The target was the Rhs core protein with extension from Enterobacteriaceae.

Target sequence: MTVTGAEGYYNATLDYGDGCTTVTDGKGTHRYYYDPDGNILREAAPDGSTTTYEWDEFHHLLARHSPAGRVEKFEYNAALGQLSRYTAADGAEWQYCYDERGLLSNITDPAGQTWTQQCDERGLPVSLVSPTGRRDPAGVHRSGAVVGNIPPG

Starting nanobody (numbered sequentially): QVQLQESGGGLVQPGGSLRLSCAASGGTLRFDAMSWVRQAPGEGREWVSSIDDMLNQTFYADSVKGRFTIARDNVKNTLYLLMDSLKSDDTAVYYCAKSPNPTIPGLYDHWGQGTQVTVSS

Predicted starting complex, target first:
Amino acid sequence: MTVTGAEGYYNATLDYGDGCTTVTDGKGTHRYYYDPDGNILREAAPDGSTTTYEWDEFHHLLARHSPAGRVEKFEYNAALGQLSRYTAADGAEWQYCYDERGLLSNITDPAGQTWTQQCDERGLPVSLVSPTGRRDPAGVHRSGAVVGNIPPG
Amino acid sequence: QVQLQESGGGLVQPGGSLRLSCAASGGTLRFDAMSWVRQAPGEGREWVSSIDDMLNQTFYADSVKGRFTIARDNVKNTLYLLMDSLKSDDTAVYYCAKSPNPTIPGLYDHWGQGTQVTVSS
Repeated sequence: MTVTGAEGYYNATLDYGDGCTTVTDGKGTHRYYYDPDGNILREAAPDGSTTTYEWDEFHHLLARHSPAGRVEKFEYNAALGQLSRYTAADGAEWQYCYDERGLLSNITDPAGQTWTQQCDERGLPVSLVSPTGRRDPAGVHRSGAVVGNIPPG
Repeated sequence: QVQLQESGGGLVQPGGSLRLSCAASGGTLRFDAMSWVRQAPGEGREWVSSIDDMLNQTFYADSVKGRFTIARDNVKNTLYLLMDSLKSDDTAVYYCAKSPNPTIPGLYDHWGQGTQVTVSS
């Protein structure tokens, strides 16, 4: 049983069963179902809603099915099994390219704009450059600075 | 819905170290991008670090590179931030945050409550 955080904050109980793990907390009982290889197949929320997962034979996630018919899809490059395309539930597509070291080098957003990630010799990001040199959309900063809603503190 | 709770903050002298933890419940985080974001008093929010297992990549802000290490334990469903060589400028409330899809670290749909880190000079 493992639930990390401030001591007793969630006050959760973890029960491991054959192919099913049950977590009970203040929101109720959550159920997690796994295949024999340990891949998550289904999550059932306390309200009865479910999320299901599809896997290939190499243990790469192919799809996540969320309530209300939402489907996300994941595709991988053949060379190293790295994520190459993500398709959101609304159909928006993101594409990812990697350099010869296996580091992320390009992100293509659903509008077709390609963002180039530059890294230092250690592989750490130093900049994210749009195709036109303009600032990152939706508040992604050159240093990755956050823009958007933060919960009231 | 996913719930996030940070811990491990505290008071530390300059040059010291801390390890922050972010425990998750109500959903598996393995397939989502996870980030640490901090907010100093009177300042805007500042992205610190991200980890994305789907991209097999970690990312760091320039202000923390070489000093901070982000890690994730998918068995424990827990995100970590190992902070070394702390400076007074690192004083802030640190939040863990989940992105709405696995690859957009600038858009967050779930936040923890935050844990205070104070570096006393």

All structures and effects described here were predicted by a structural model and, although plausible, were not verified by measurement.

## Mutant 1: position 31

Taken alone, F to D at position 31 was predicted to bind far less tightly than the starting design. The CDR1 phenylalanine had rested against target I40, Y53, W55 and L61, whereas the mutant could not be placed reliably. A charged carboxylate probably suited this hydrophobic patch poorly.

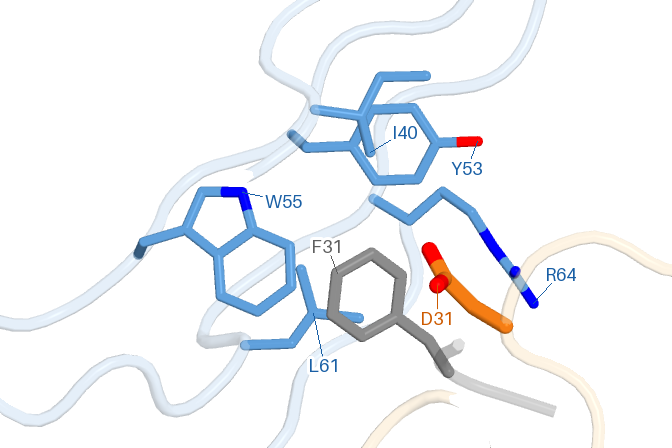
F (gray) to D (orange) at binder position 31, with target I40, Y53, W55, L61 and R64 in blue. These views use one predicted model apiece and draw its polar contacts as dashes; the text counts only contacts that most of the models share.

## Mutant 2: position 32

In the model, D to Q at position 32 seemed to hurt binding severely. The CDR1 aspartate had formed a salt bridge with target R64. Neutral glutamine could not reproduce that charge pairing, which may explain why no dependable binding mode emerged.

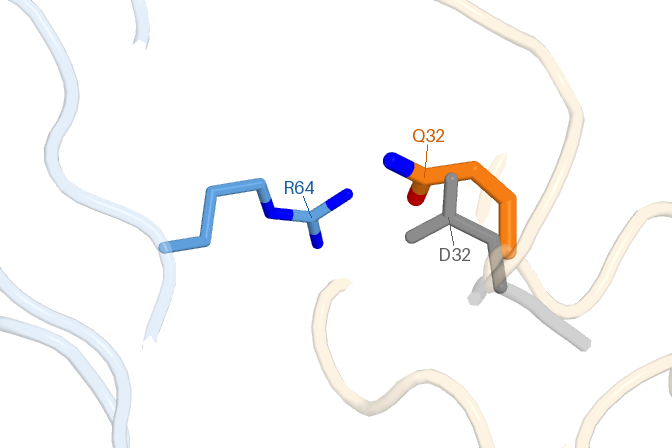
D to Q at position 32, with target R64.

## Mutant 3: position 27

The predicted affinity with G to P at position 27 came out far behind the running best. The CDR1 glycine had only grazed target Y32 and E43, yet the mutant's placement was uncertain. Proline may have excluded a backbone conformation that the loop needed.

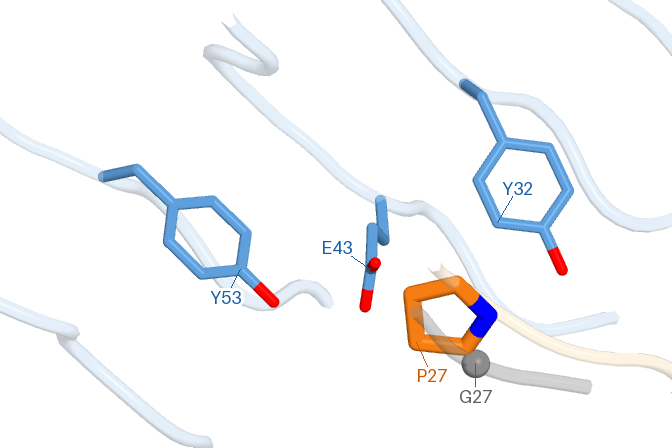
G to P at position 27, laid onto the earlier design's pose, with target Y32, E43 and Y53.

## Mutant 4: position 57

With Q to A at position 57, the nanobody was expected to bind more tightly than the running best. The CDR2 glutamine had lain against target L104, while alanine made no lasting contact. The binder shifted, and its framework W111 lost its packing against target N149. These losses did not explain the gain, though the smaller residue may have allowed better seating. The mutation was carried forward.

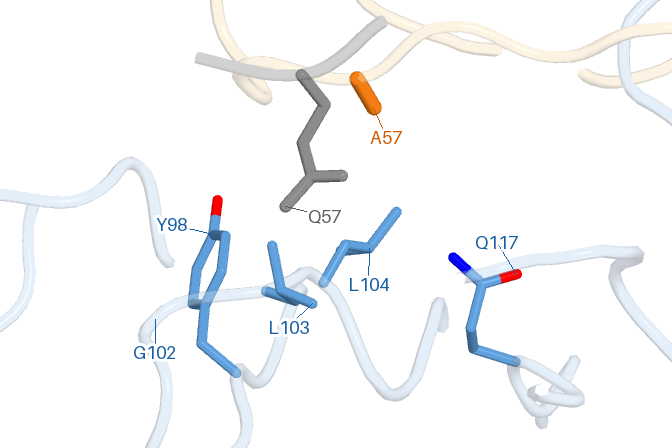
Q to A at position 57, with target Y98, L104 and Q117.

## Mutant 5: position 31

As modelled, F to I at position 31 appeared to weaken binding greatly. The ring's contacts with target I40, Y53, W55 and L61 gave way to an ill-defined complex. Together with the aspartate result, this suggested that the patch required aromatic size and shape as well as hydrophobicity.

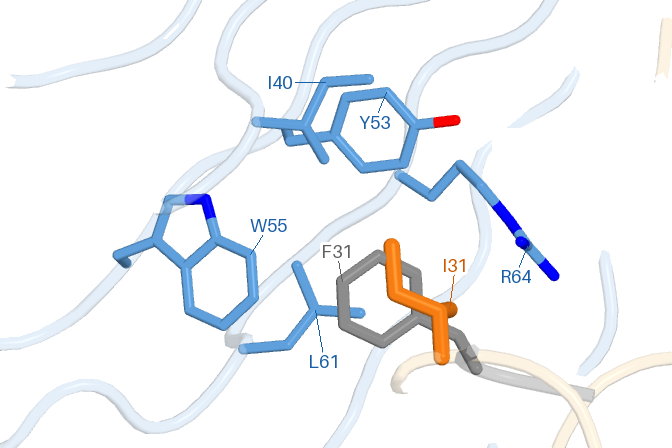
F to I at position 31, with target I40, Y53, W55 and L61.

## Mutant 6: position 30

Set against the running best, computed affinity with R to V at position 30 fell far behind. The CDR1 arginine had only brushed target N39 and W55, and the mutant had no trustworthy orientation. Such light contacts did not account for the loss.

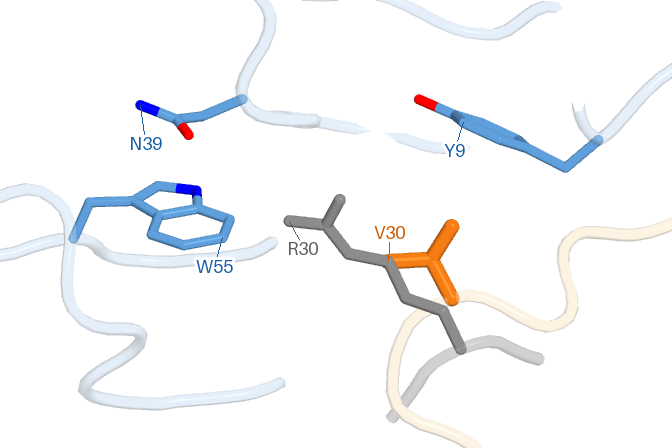
R to V at position 30, with target Y9, N39 and W55.

## Mutant 7: position 106

On its own, G to F at position 106 was predicted to give much weaker binding than the running best. The CDR3 glycine had lightly touched target G139, H141 and A145. No convincing complex was obtained with phenylalanine, perhaps because its ring lacked room.

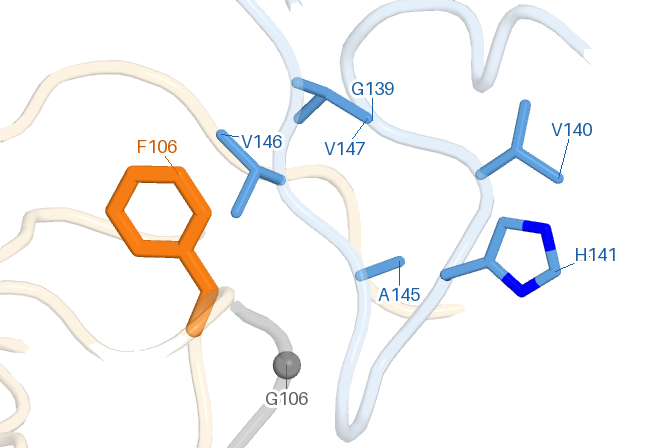
G to F at position 106, with target G139, H141 and A145.

## Mutant 8: position 28

In the calculation, T to R at position 28 seemed to impair binding sharply. The CDR1 threonine had hydrogen-bonded to target E43 through both backbone and side chain, but the mutant found no secure placement. Despite its complementary charge, arginine was probably too long for that close arrangement.

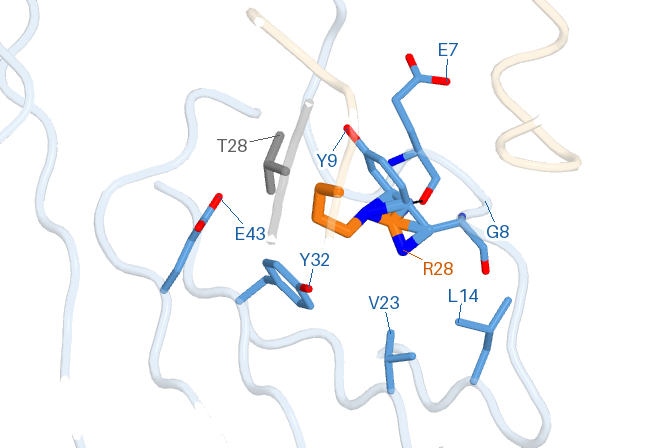
T to R at position 28, with target Y9, Y32 and E43.

## Mutant 9: position 107

The modelled affinity with L to D at position 107 came out ahead of the running best. The binder moved, but neither CDR3 side chain held a steady target contact, leaving the gain without a direct explanation. A polar residue may have suited this site better than an unengaged hydrophobic one. The mutation was retained.

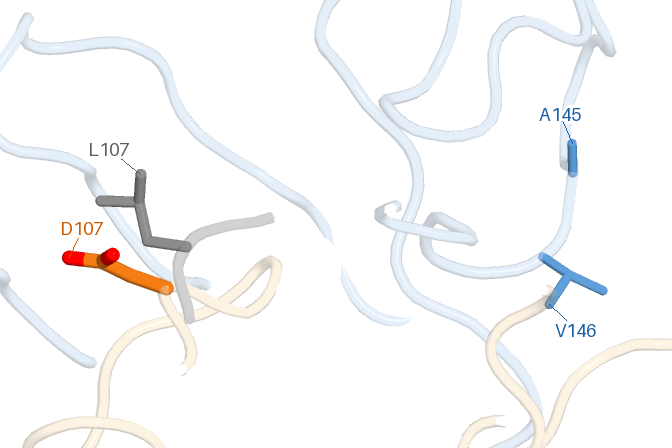
L to D at position 107, with target A145 and V146.

## Mutant 10: position 101

The mutant with N to G at position 101 was predicted to bind more tightly than the running best. The asparagine's backbone had hydrogen-bonded to target Y86, whereas glycine only skimmed target R64, E72 and Y86. In the adjusted pose, the backbone of binder P100 bonded to Y86 instead, and binder M54 packed against target L83. Less favorably, binder P102 lost its packing with target Y96, and binder D32 approached the like-charged target E72. Glycine's flexibility may have let CDR3 settle better overall. This mutant became the running best.

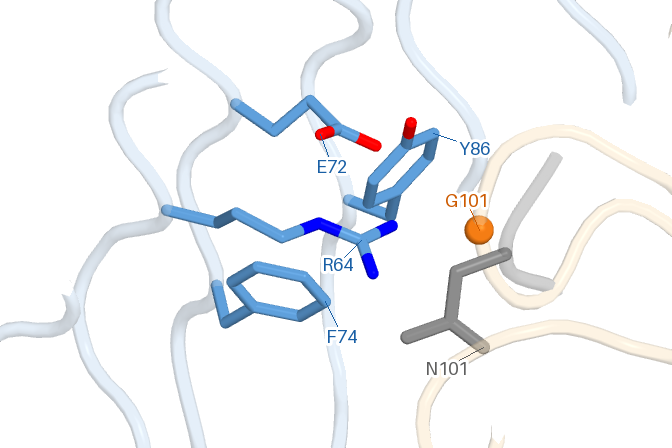
N to G at position 101, with target R64, E72, F74 and Y86.

## Mutant 11: position 106

In the model, G to T at position 106 seemed neutral for binding. Glycine's backbone hydrogen bond to target H141 was replaced by threonine packing against target W94. As the pose changed, binder S25 gained a hydrogen bond to target D25, and binder P100 lost its bond to target Y86. These exchanges apparently balanced. Threonine may have fitted where the larger phenylalanine had not, although the two were tested in different backgrounds. Glycine was kept.

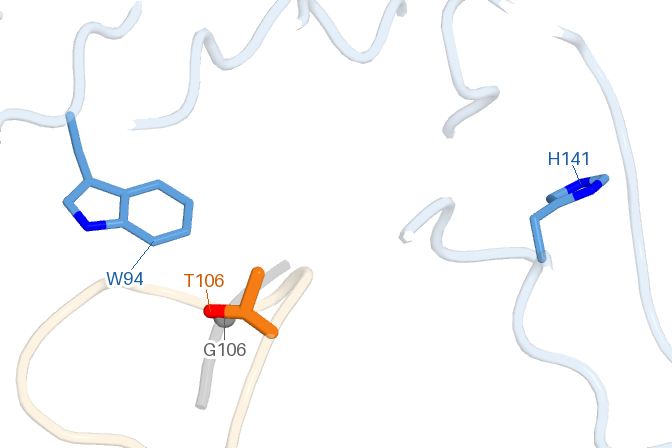
G to T at position 106, with target W94 and H141.

## Mutant 12: position 107

The computed affinity with D to R at position 107 came out even with the running best. By this stage the aspartate hydrogen-bonded to target S143; arginine, in a shifted complex, scarcely reached target N149. Tolerance of charge reversal argued against a need for negative charge. Aspartate remained.

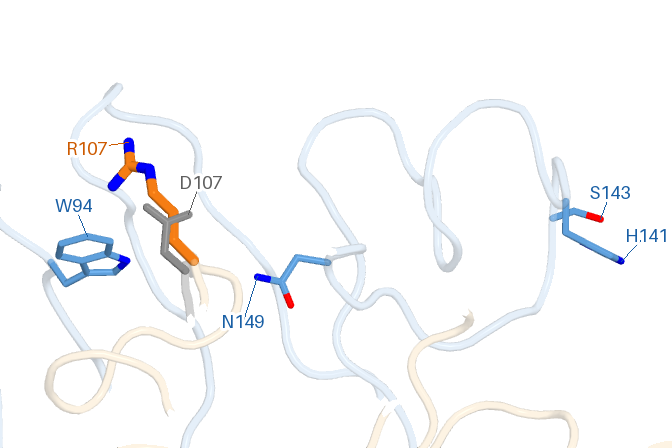
D to R at position 107, with target W94, H141, S143 and N149.

## Mutant 13: position 55

With L to Y at position 55, the nanobody was expected to bind about as tightly as the running best. The CDR2 leucine had contacted target L83 and Y96. With the binder repositioned, tyrosine spanned target Y96, Y98, L104 and I107. The broader contact brought no evident advantage, and the mutation was not adopted.

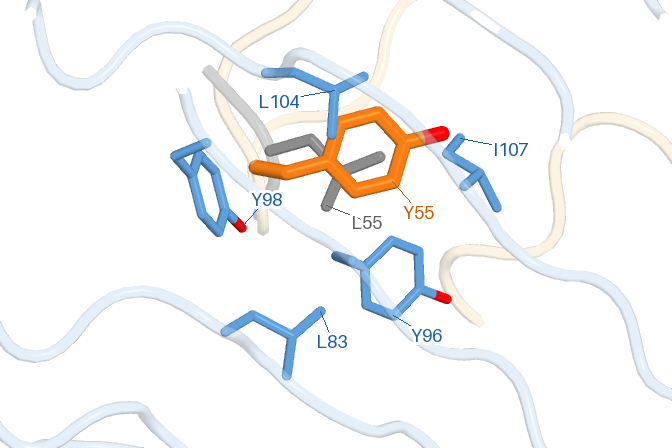
L to Y at position 55, with target L83, Y96, Y98, L104 and I107.

## Mutant 14: position 105

As modelled, P to F at position 105 appeared to leave binding about the same. Both CDR3 residues packed against target I107, W115 and P137. Phenylalanine exchanged target V140 for L128 and added a hydrogen bond between its backbone and that of target A138, while binder Y108 took up V140 in the altered pose. This hydrophobic surface seemed to accept either ring, and proline stayed.

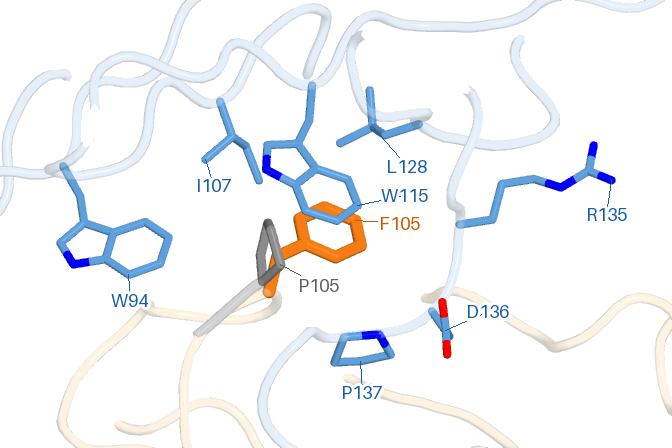
P to F at position 105, with target I107, W115, L128 and P137.

## Mutant 15: position 108

The predicted affinity with Y to F at position 108 was level with the running best. The CDR3 tyrosine had leaned on target H141; without the hydroxyl, no stable contact persisted. The accompanying movement brought binder P102 against target Y96, possibly compensating. Tyrosine was retained.

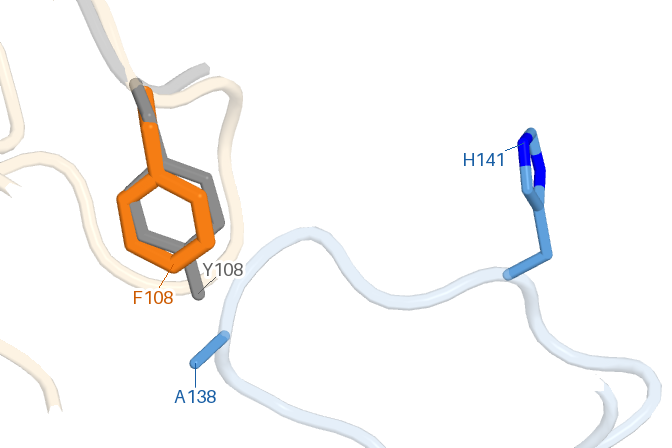
Y to F at position 108, with target A138 and H141.

## Mutant 16: position 107

Taken alone, D to T at position 107 was predicted to give binding similar to the running best. The hydrogen bond to target S143 disappeared and threonine found no regular partner, while a shift placed binder A57 against target L104. With aspartate, arginine and threonine comparable, the earlier gain here plausibly came from removing leucine. The running best was unchanged.

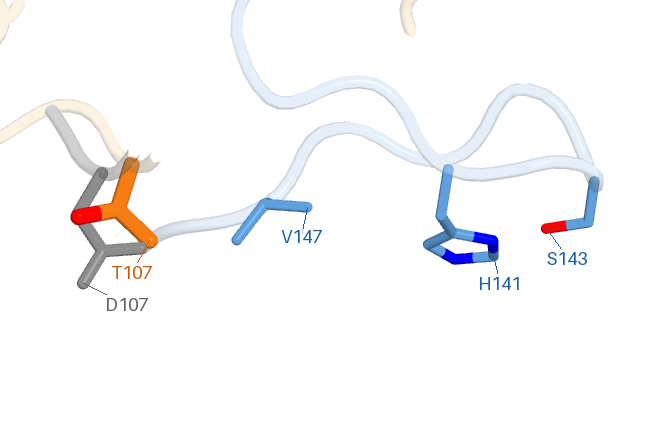
D to T at position 107, with target H141, S143 and V147.

## Mutant 17: position 103

In the calculation, T to V at position 103 seemed to make little difference to binding. Both CDR3 side chains sat against target Y86 and W94, and binder P105 also met W94 as the pose adjusted. Their shared branched shape probably mattered more than the hydroxyl. Threonine was kept.

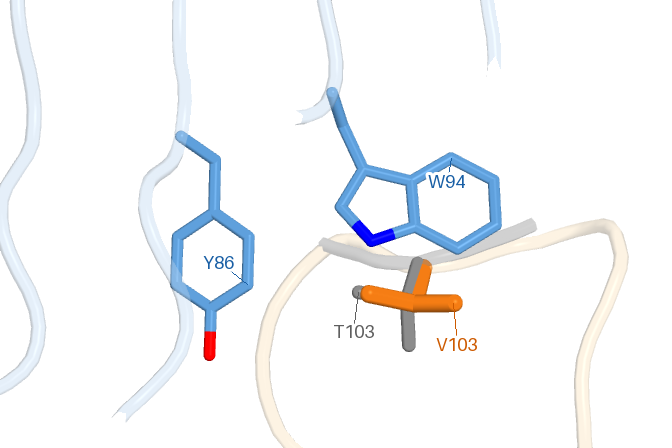
T to V at position 103, with target Y86 and W94.

## Final design and target preferences

The overall best was mutant 10, which combined Q to A at position 57, L to D at position 107 and N to G at position 101. It was predicted to bind far better than the start, with a confidently modelled interface.

Final sequence: QVQLQESGGGLVQPGGSLRLSCAASGGTLRFDAMSWVRQAPGEGREWVSSIDDMLNATFYADSVKGRFTIARDNVKNTLYLLMDSLKSDDTAVYYCAKSPGPTIPGDYDHWGQGTQVTVSS

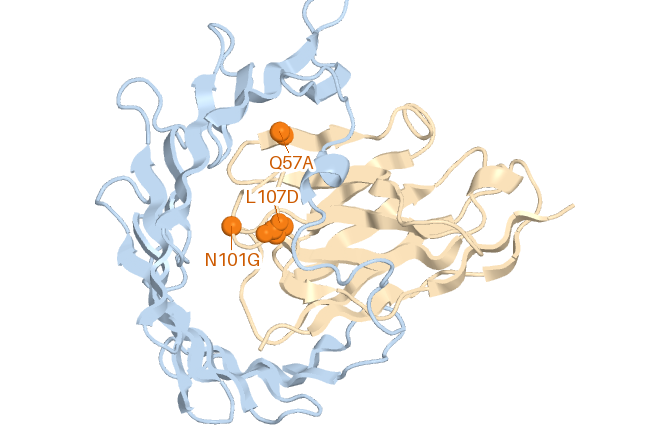
The final complex, with the target pale blue, the binder pale orange and side chains differing from the start as orange spheres.

The predictions favored preserving CDR1: aromatic F31 on target I40, Y53, W55 and L61, acidic D32 opposite target R64, and compact T28 hydrogen-bonding to target E43. Every mutation tried in this loop was strongly disfavored, including those at the lightly contacting G27 and R30.

Elsewhere, the modelled interface rested largely on nonpolar packing by binder M54, L55, P102, T103 and P105 across target F74, L83, Y86, W94, Y96 and W115. Positions 55 and 105 accepted aromatic rings, 103 accepted valine and 108 accepted phenylalanine, all without gain. The predictions favored small residues at binder positions 57 and 101, a polar or charged residue at 107, and glycine or threonine at 106. They weighed against proline at 27, arginine at 28, valine at 30, loss of the ring at 31 or the charge at 32, and a bulky ring at 106.